Researcher: Which surface of the target does this minibinder cover? The target is the CBM21 domain of zebrafish protein phosphatase 1 regulatory subunit 3B.

The target sequence is: RQRIENDHVCLEHCMLKEKSIMGTVKVKNISFEKSVKLRITFNTWKNHTDVECQYVKDTYTGSNRDTFSFEASLPEQVPSHERIEFAICYEVNGDTLWDNNQGKNYRII

The starting binder, of 66 residues, is: NPKEIIIMFLQSYYVATIPQKPDKDGNYPIDFLDENDKIVETKYAKSEKEAIKIALEMLKELKARQ

Structure prediction before any mutation:
Amino acid sequence: RQRIENDHVCLEHCMLKEKSIMGTVKVKNISFEKSVKLRITFNTWKNHTDVECQYVKDTYTGSNRDTFSFEASLPEQVPSHERIEFAICYEVNGDTLWDNNQGKNYRII
Amino acid sequence: NPKEIIIMFLQSYYVATIPQKPDKDGNYPIDFLDENDKIVETKYAKSEKEAIKIALEMLKELKARQ
Repeated sequence: RQRIENDHVCLEHCMLKEKSIMGTVKVKNISFEKSVKLRITFNTWKNHTDVECQYVKDTYTGSNRDTFSFEASLPEQVPSHERIEFAICYEVNGDTLWDNNQGKNYRII
Repeated sequence: NPKEIIIMFLQSYYVATIPQKPDKDGNYPIDFLDENDKIVETKYAKSEKEAIKIALEMLKELKARQ
């Protein structure tokens, strides 16, 4: 079961460094057990790879939102006609929620 | 391969760039660019890690003011 719900999971920022993409994701803190992953394609969704995001420890915020970070390696070469895109998946309380940029996904060009 | 680290926040017009190597004085200049690729501010750090932290903080502030 999958749903899109931007108020529960959203990308915060992206960083490009050498041959990797990194960034952070904010999720609504509604359970202590949470799973966040980035689903990325290097070939216009002909296939995909899932990269698990890591919880960022921050005892100072104490907020109703948690932060997860990710790092995904980019291939050295991608044919110019292919798109690199990703979406973010948040699993909590038996539900699956997506930030897919309002159906467009996040594109890396 | 890019020679710079590029950082941006969603729904922001601003981008930060950080060189992967320090300058001759050991500093990492952090350039903040607007939507026209014009440098609007430069900050300095003594390490890549510090530069990334400064860039994230400033980009968050710039986003709040746009």

Modeller: It lies along the target strand running from Leu11 to Lys17 and reaches nearby loop residues, including Tyr106. Binder Ile6, Met8 and Leu10 make backbone hydrogen bonds with target Leu16, Cys14 and Glu12, respectively. The structures and all effects on binding are computed predictions, not measurements.

Researcher: What's the likely effect of the binder mutation Q20Y?

Modeller: Likely no real change. Binder Gln20, in a loop, only grazes target Glu18. Tyrosine rests against that residue and hydrogen-bonds to its backbone, but the added contact brings no predicted benefit. The start remains the parent sequence, the best so far, on which the next variant is built.

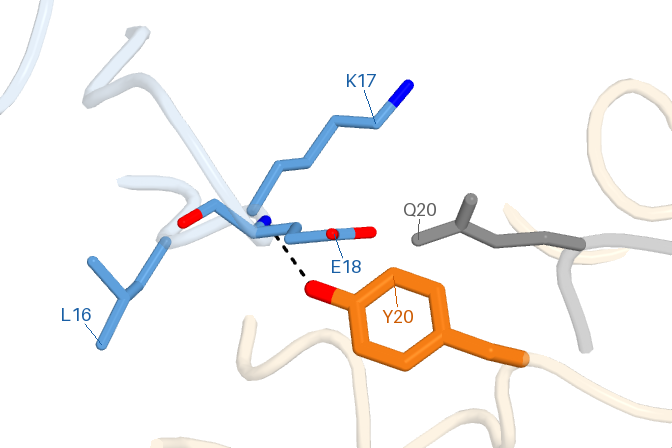
Q20Y near target Leu16, Lys17 and Glu18, with the old side chain gray, the new one orange and target residues blue. These views use one predicted model apiece and draw its polar contacts as dashes; the discussion ignores those that don't recur across predictions.

Researcher: If we make L10K, do we lose affinity?

Modeller: No, we are predicted to gain it. Lysine at this loop position keeps leucine's contacts with target Leu11 and Tyr106 and the backbone bond to Glu12. It adds a salt bridge to target Asp99 and a hydrogen bond to Tyr106. Its long carbon chain plausibly stands in for leucine while its charged tip reaches polar partners. L10K joins the parent sequence.

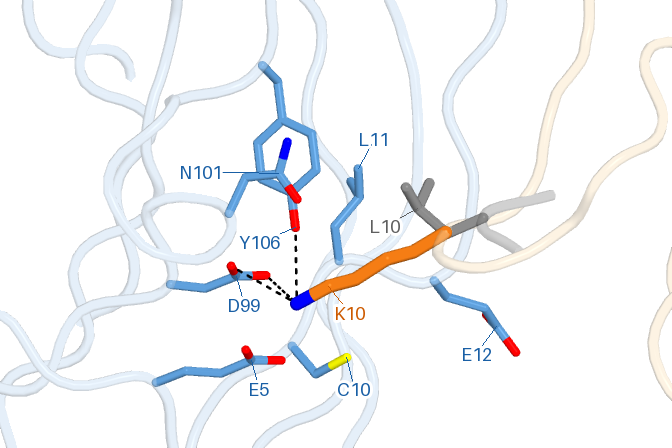
L10K with target Leu11, Glu12, Asp99 and Tyr106.

Researcher: Were the binder to carry Q11L and E41A, how would it fare against the parent sequence?

Modeller: Likely far worse, with no reliable bound arrangement. Neither binder Gln11, in a loop, nor Glu41, in the fourth strand, touches the target consistently beforehand, so the contacts don't explain the loss.

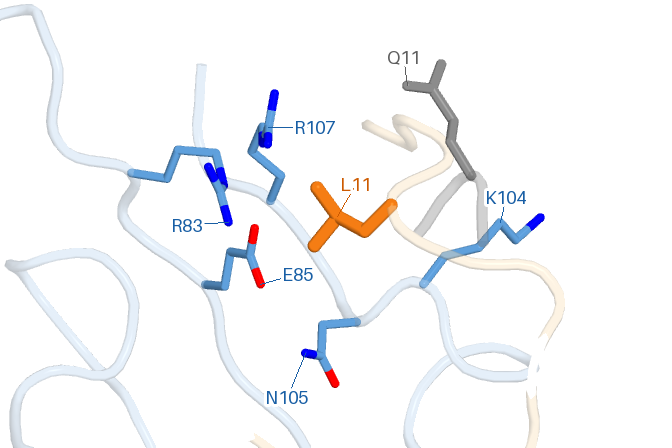
Q11L near target Arg83, Glu85, Lys104 and Arg107, with the old binder overlaid on the new pose.

Researcher: Does the variant with F9L and K10L enhance binding?

Modeller: No, it sharply reduces predicted binding, and the binder's placement becomes uncertain. Binder Phe9 lies against target Glu12 and His13, while Lys10 supplies the salt bridge to target Asp99. Giving up lysine probably costs something, but the share due to F9L can't be separated.

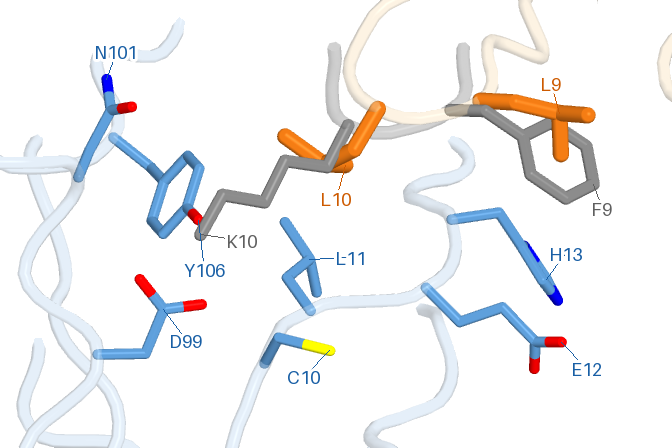
F9L and K10L with target Glu12, His13, Asp99 and Tyr106.

Researcher: What's the likely effect of P2R with I7T?

Modeller: Likely a large loss in binding, with no dependable pose. Binder Pro2 just brushes target Glu18, and Ile7, in the first strand, leans on target Met15. Threonine would offer that methionine less nonpolar surface, though either mutation could be responsible.

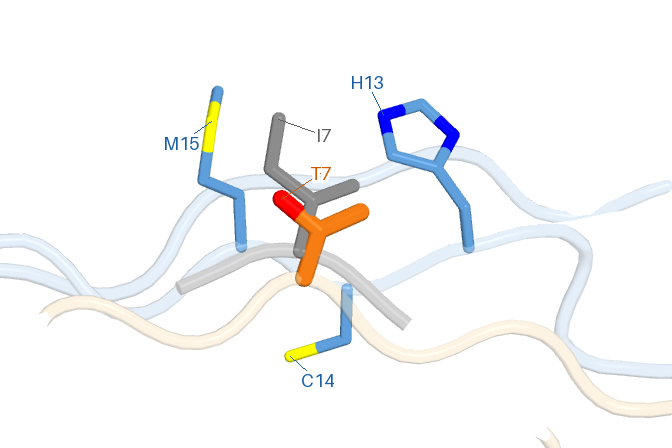
I7T beside target His13, Cys14 and Met15.

Researcher: If we make E4P, do we lose affinity?

Modeller: No, modelled affinity rises, and E4P is carried forward. Glutamate and proline both make only glancing contact with target Leu16, so the contacts offer no explanation. Proline may stiffen the loop leading into the binder's first strand.

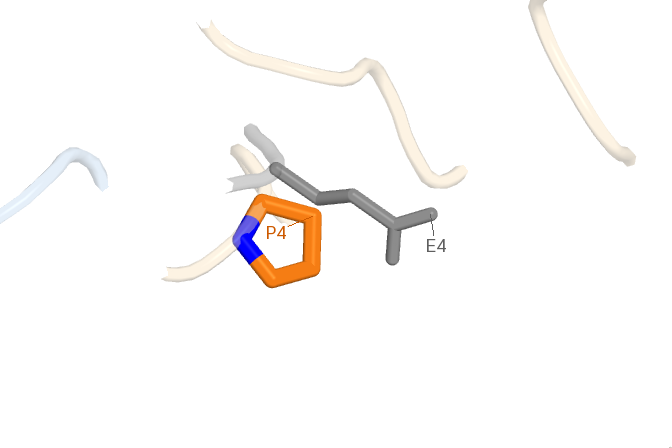
E4P, with no target residue close enough to be drawn.

Researcher: Were the binder to carry I5V, how would it fare?

Modeller: Likely far worse than the parent sequence. Binder Ile5, in the first strand, sits against target Met15 and Lys17, and with valine the complex is no longer predicted with confidence. Valine is just one carbon smaller and also suits strands, which suggests that isoleucine's extra reach matters.

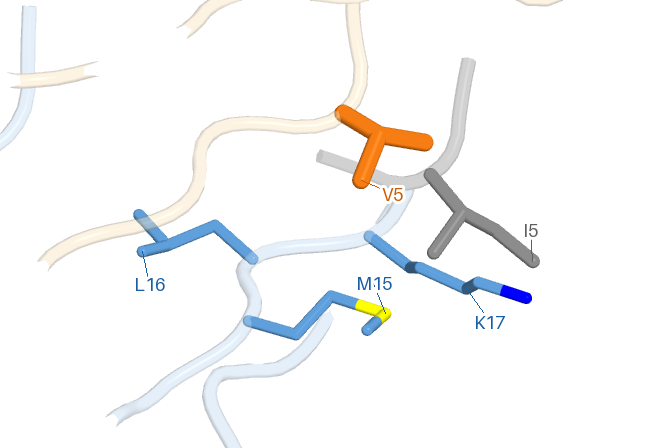
I5V beside target Met15, Leu16 and Lys17.

Researcher: Does combining M8F and E48W enhance binding?

Modeller: No, predicted binding drops steeply, and no clear pose emerges. Binder Met8 pairs its backbone with target Cys14, and Glu48, on the binder's helix, forms a salt bridge with target Lys17. Tryptophan cannot keep that charge pair, and phenylalanine may crowd the paired strands, but neither effect is isolated.

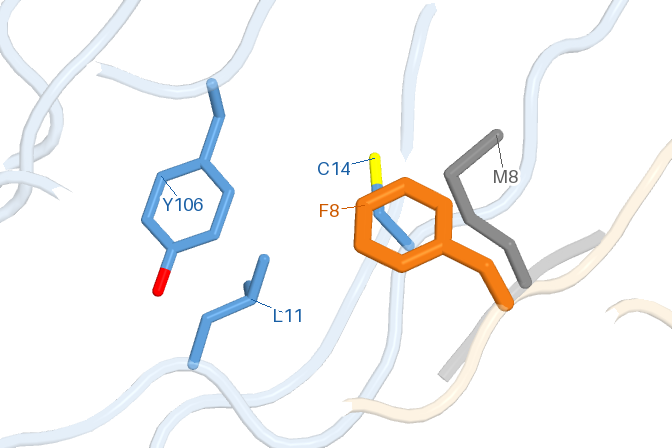
M8F with target Leu11, Cys14 and Tyr106.

Researcher: What's the likely effect of M8E alone?

Modeller: Likely a large loss in binding, leaving the binder without a settled position. Glutamate could in principle make the same backbone bond to target Cys14, so the side chain seems to matter. A charge may be poorly tolerated where the strands meet.

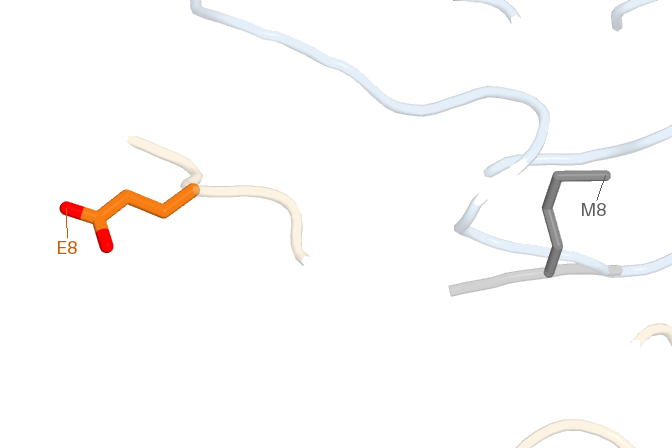
M8E with the old binder overlaid on the new pose and no target residue near enough to be drawn.

Researcher: If we make F9H, do we lose affinity?

Modeller: Yes, predicted affinity falls a long way. Binder Phe9 rests on target Glu12 and His13, whereas histidine gives no trustworthy pose. Keeping a ring is evidently insufficient, perhaps because this one is more polar.

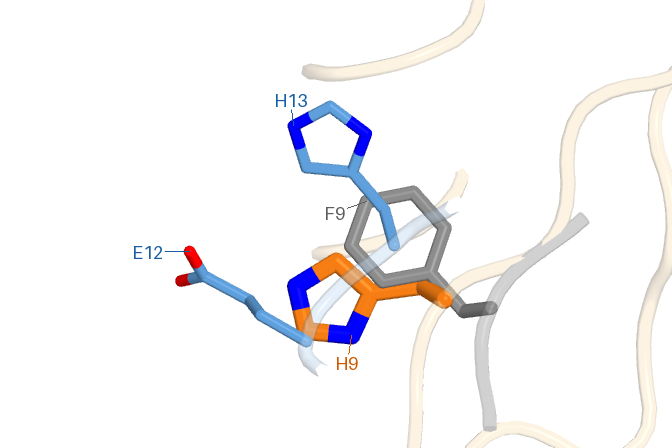
F9H beside target Glu12 and His13.

Researcher: How would a binder carrying M8N fare against the parent sequence?

Modeller: Likely far worse. The backbone pairing with target Cys14 gives way to an uncertain placement. Asparagine is neutral, so charge alone can't explain the results here. The position may need methionine's flexible, nonpolar chain.

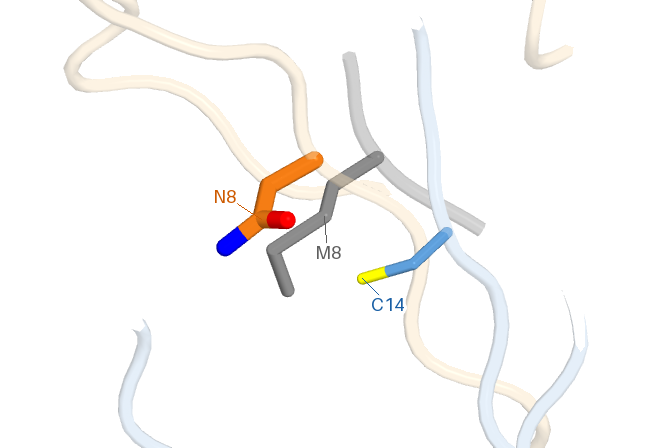
M8N beside target Cys14.

Researcher: Does the variant with M8I and Q20Y enhance binding?

Modeller: No, it greatly reduces expected binding. The pose is too doubtful to show what becomes of the contacts with target Cys14 and Glu18. Q20Y alone is neutral in the starting binder, so suspicion falls on M8I. Isoleucine is nonpolar, but its branched shape may fit poorly.

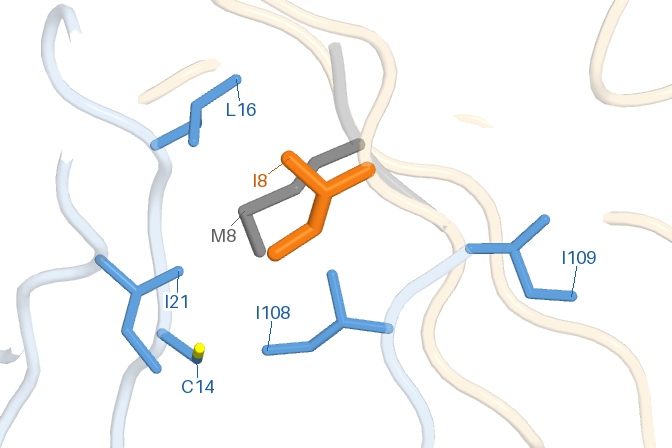
M8I near target Cys14, Leu16, Ile21 and Ile108, with the old binder overlaid on the new pose.

Researcher: What's the likely effect of Q20N with L56N?

Modeller: Likely a large loss in binding. Binder residue 20 grazes target Glu18 either way. On the binder's helix, Leu56 lies against target His13, which asparagine scarcely reaches. Losing that packing or unsettling the helix could matter, but this variant doesn't separate the mutations.

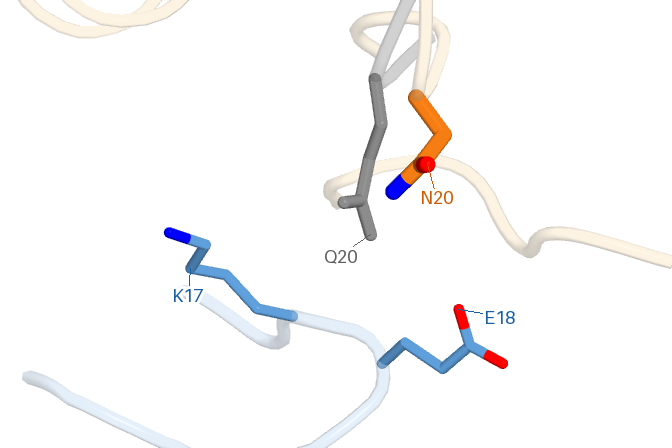
Q20N beside target Lys17 and Glu18.

Researcher: If we make K10G and Y13D, do we lose affinity?

Modeller: No, the prediction is a large gain, and both enter the parent sequence. Binder Gly10 keeps the backbone bond to target Glu12 but gives up lysine's contacts with target Cys10, Leu11, Asp99 and Tyr106. Binder Asp13 forms a salt bridge with target Lys104, where tyrosine has no steady partner.

Nearby, binder Met8 now meets target Tyr106, and binder Gln11 gains a backbone hydrogen bond to that tyrosine, while binder Phe9 leaves target Glu12. Glycine may let the loop settle differently as aspartate anchors it, but the gain belongs to the pair.

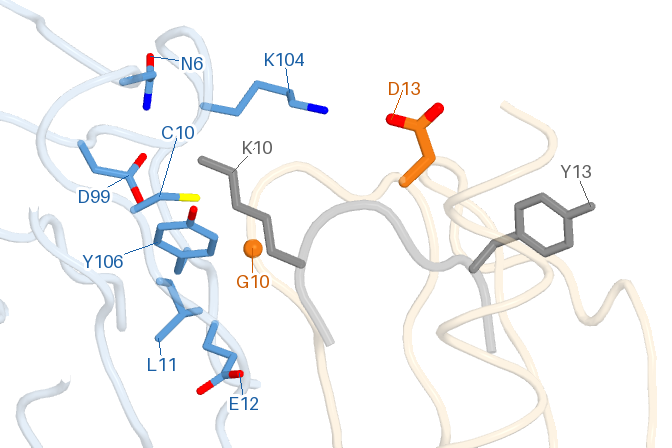
K10G and Y13D with target Glu12, Asp99, Lys104 and Tyr106.

Researcher: Were the binder to carry G10V, how would it fare?

Modeller: Likely worse than the parent sequence. Valine keeps the backbone bond and adds packing against target Leu11 and Glu12, and binder Phe9 regains target Glu12. However, binder Met8 loses its packing with target Cys14 and Tyr106, and binder Gln11 loses its backbone bond to Tyr106. A side chain here seems to obstruct the arrangement that glycine allows.

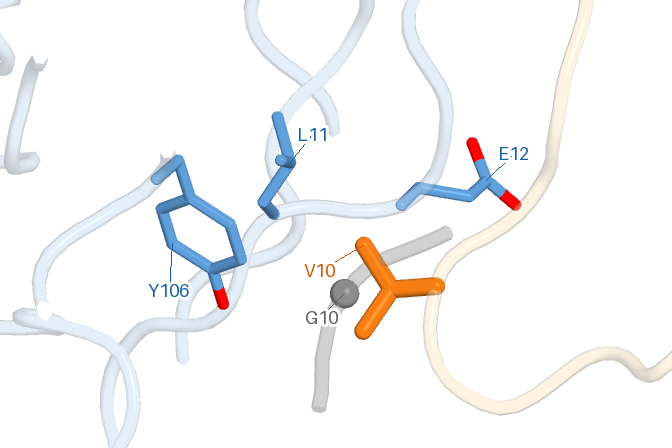
G10V with target Leu11, Glu12 and Tyr106.

Researcher: Does the F9V variant enhance binding?

Modeller: Yes, predicted binding improves slightly, and F9V is kept. Phenylalanine's packing against target His13 gives way to light touches on target Leu11, Glu12, His13 and Tyr106, and binder Gln11 gains a hydrogen bond to target Asn6. Valine favors strands more than leucine or histidine does, which may help, although those variants have a different neighboring loop.

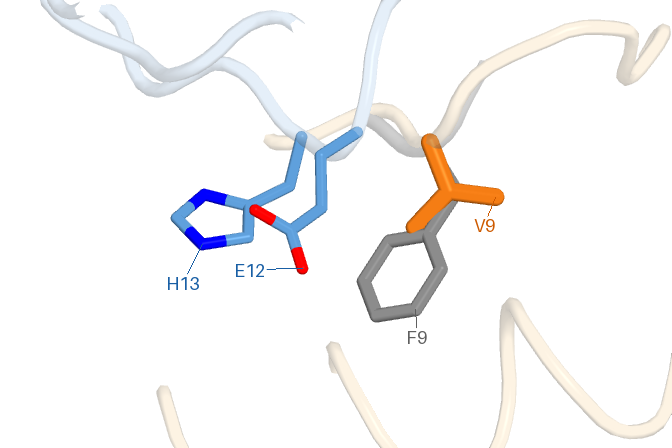
F9V beside target Glu12 and His13.

Researcher: What's the likely effect of I7Y?

Modeller: Likely no real change, so isoleucine stays. Tyrosine keeps the contact with target Met15 and adds packing and a hydrogen bond with target His13. Binder Met8 also reaches target Phe86, and binder Gln11 reaches target Arg3. But the binder's helix residues Ile52 and Leu56 lose target Met15 and His13, respectively, so gains and losses may cancel.

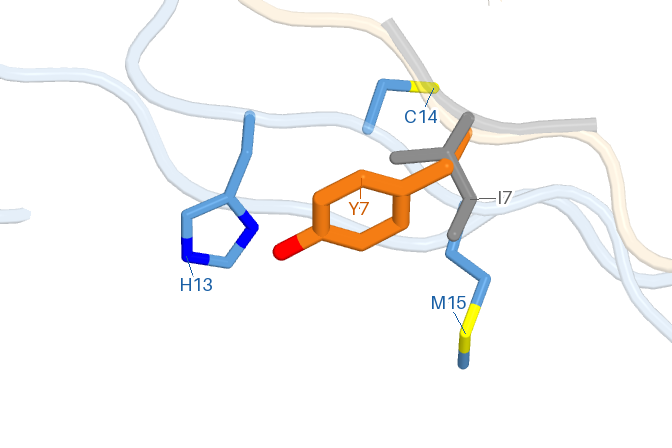
I7Y beside target His13, Cys14 and Met15.

Researcher: If we make Q20N and E35Y, do we lose affinity?

Modeller: No, computed affinity stays about the same, and neither is adopted. Binder residue 20 loses its faint contact with target Glu18. At binder loop position 35, tyrosine trades a salt bridge with target Lys104 for packing against it, and binder Ile6 gains contact with target Ile108. The new packing may offset the lost charge pair.

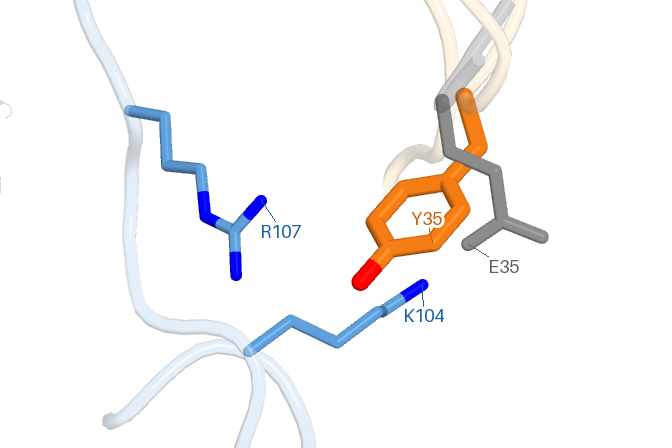
E35Y beside target Lys104 and Arg107.

Researcher: Which design comes out best overall?

Modeller: The one carrying E4P, F9V, L10G and Y13D relative to the start. It is predicted to bind far better than the starting binder, with a confidently modelled interface.

Its sequence is: NPKPIIIMVGQSDYVATIPQKPDKDGNYPIDFLDENDKIVETKYAKSEKEAIKIALEMLKELKARQ

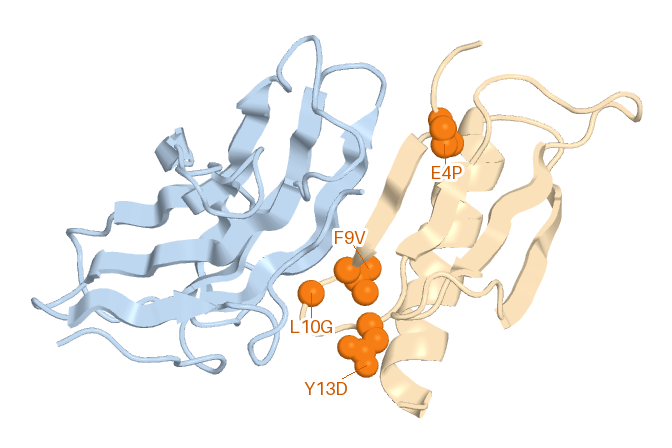
The whole final complex, with the target pale blue, the binder pale orange and side chains that differ from the start as orange spheres.

Researcher: What does this target want from a binder?

Modeller: The predictions favor a strand paired with the target's own, through the backbones of binder Ile6, Met8 and Gly10. Binder Ile5, Ile7 and Ile52 supply nonpolar cover for target Met15, while binder Leu56 meets target His13 and binder Glu48 pairs with target Lys17. Methionine is preferred at binder position 8, against target Cys14 and Tyr106, as are proline at 4 and, slightly, valine at 9.

In the following loop, they favor Gly10 together with Asp13. In that setting binder Gln11 hydrogen-bonds to target Asn6, Asp99, Gln102 and Tyr106, and the acidic binder residues Asp13 and Glu35 pair with target Lys104.

They disfavor shortening binder Ile5, polar or charged residues at 8, histidine at 9 and valine in place of Gly10. Tyrosine at 7 or 20 adds contacts without improving predicted binding, so a new contact is best judged alongside what happens across the rest of the interface.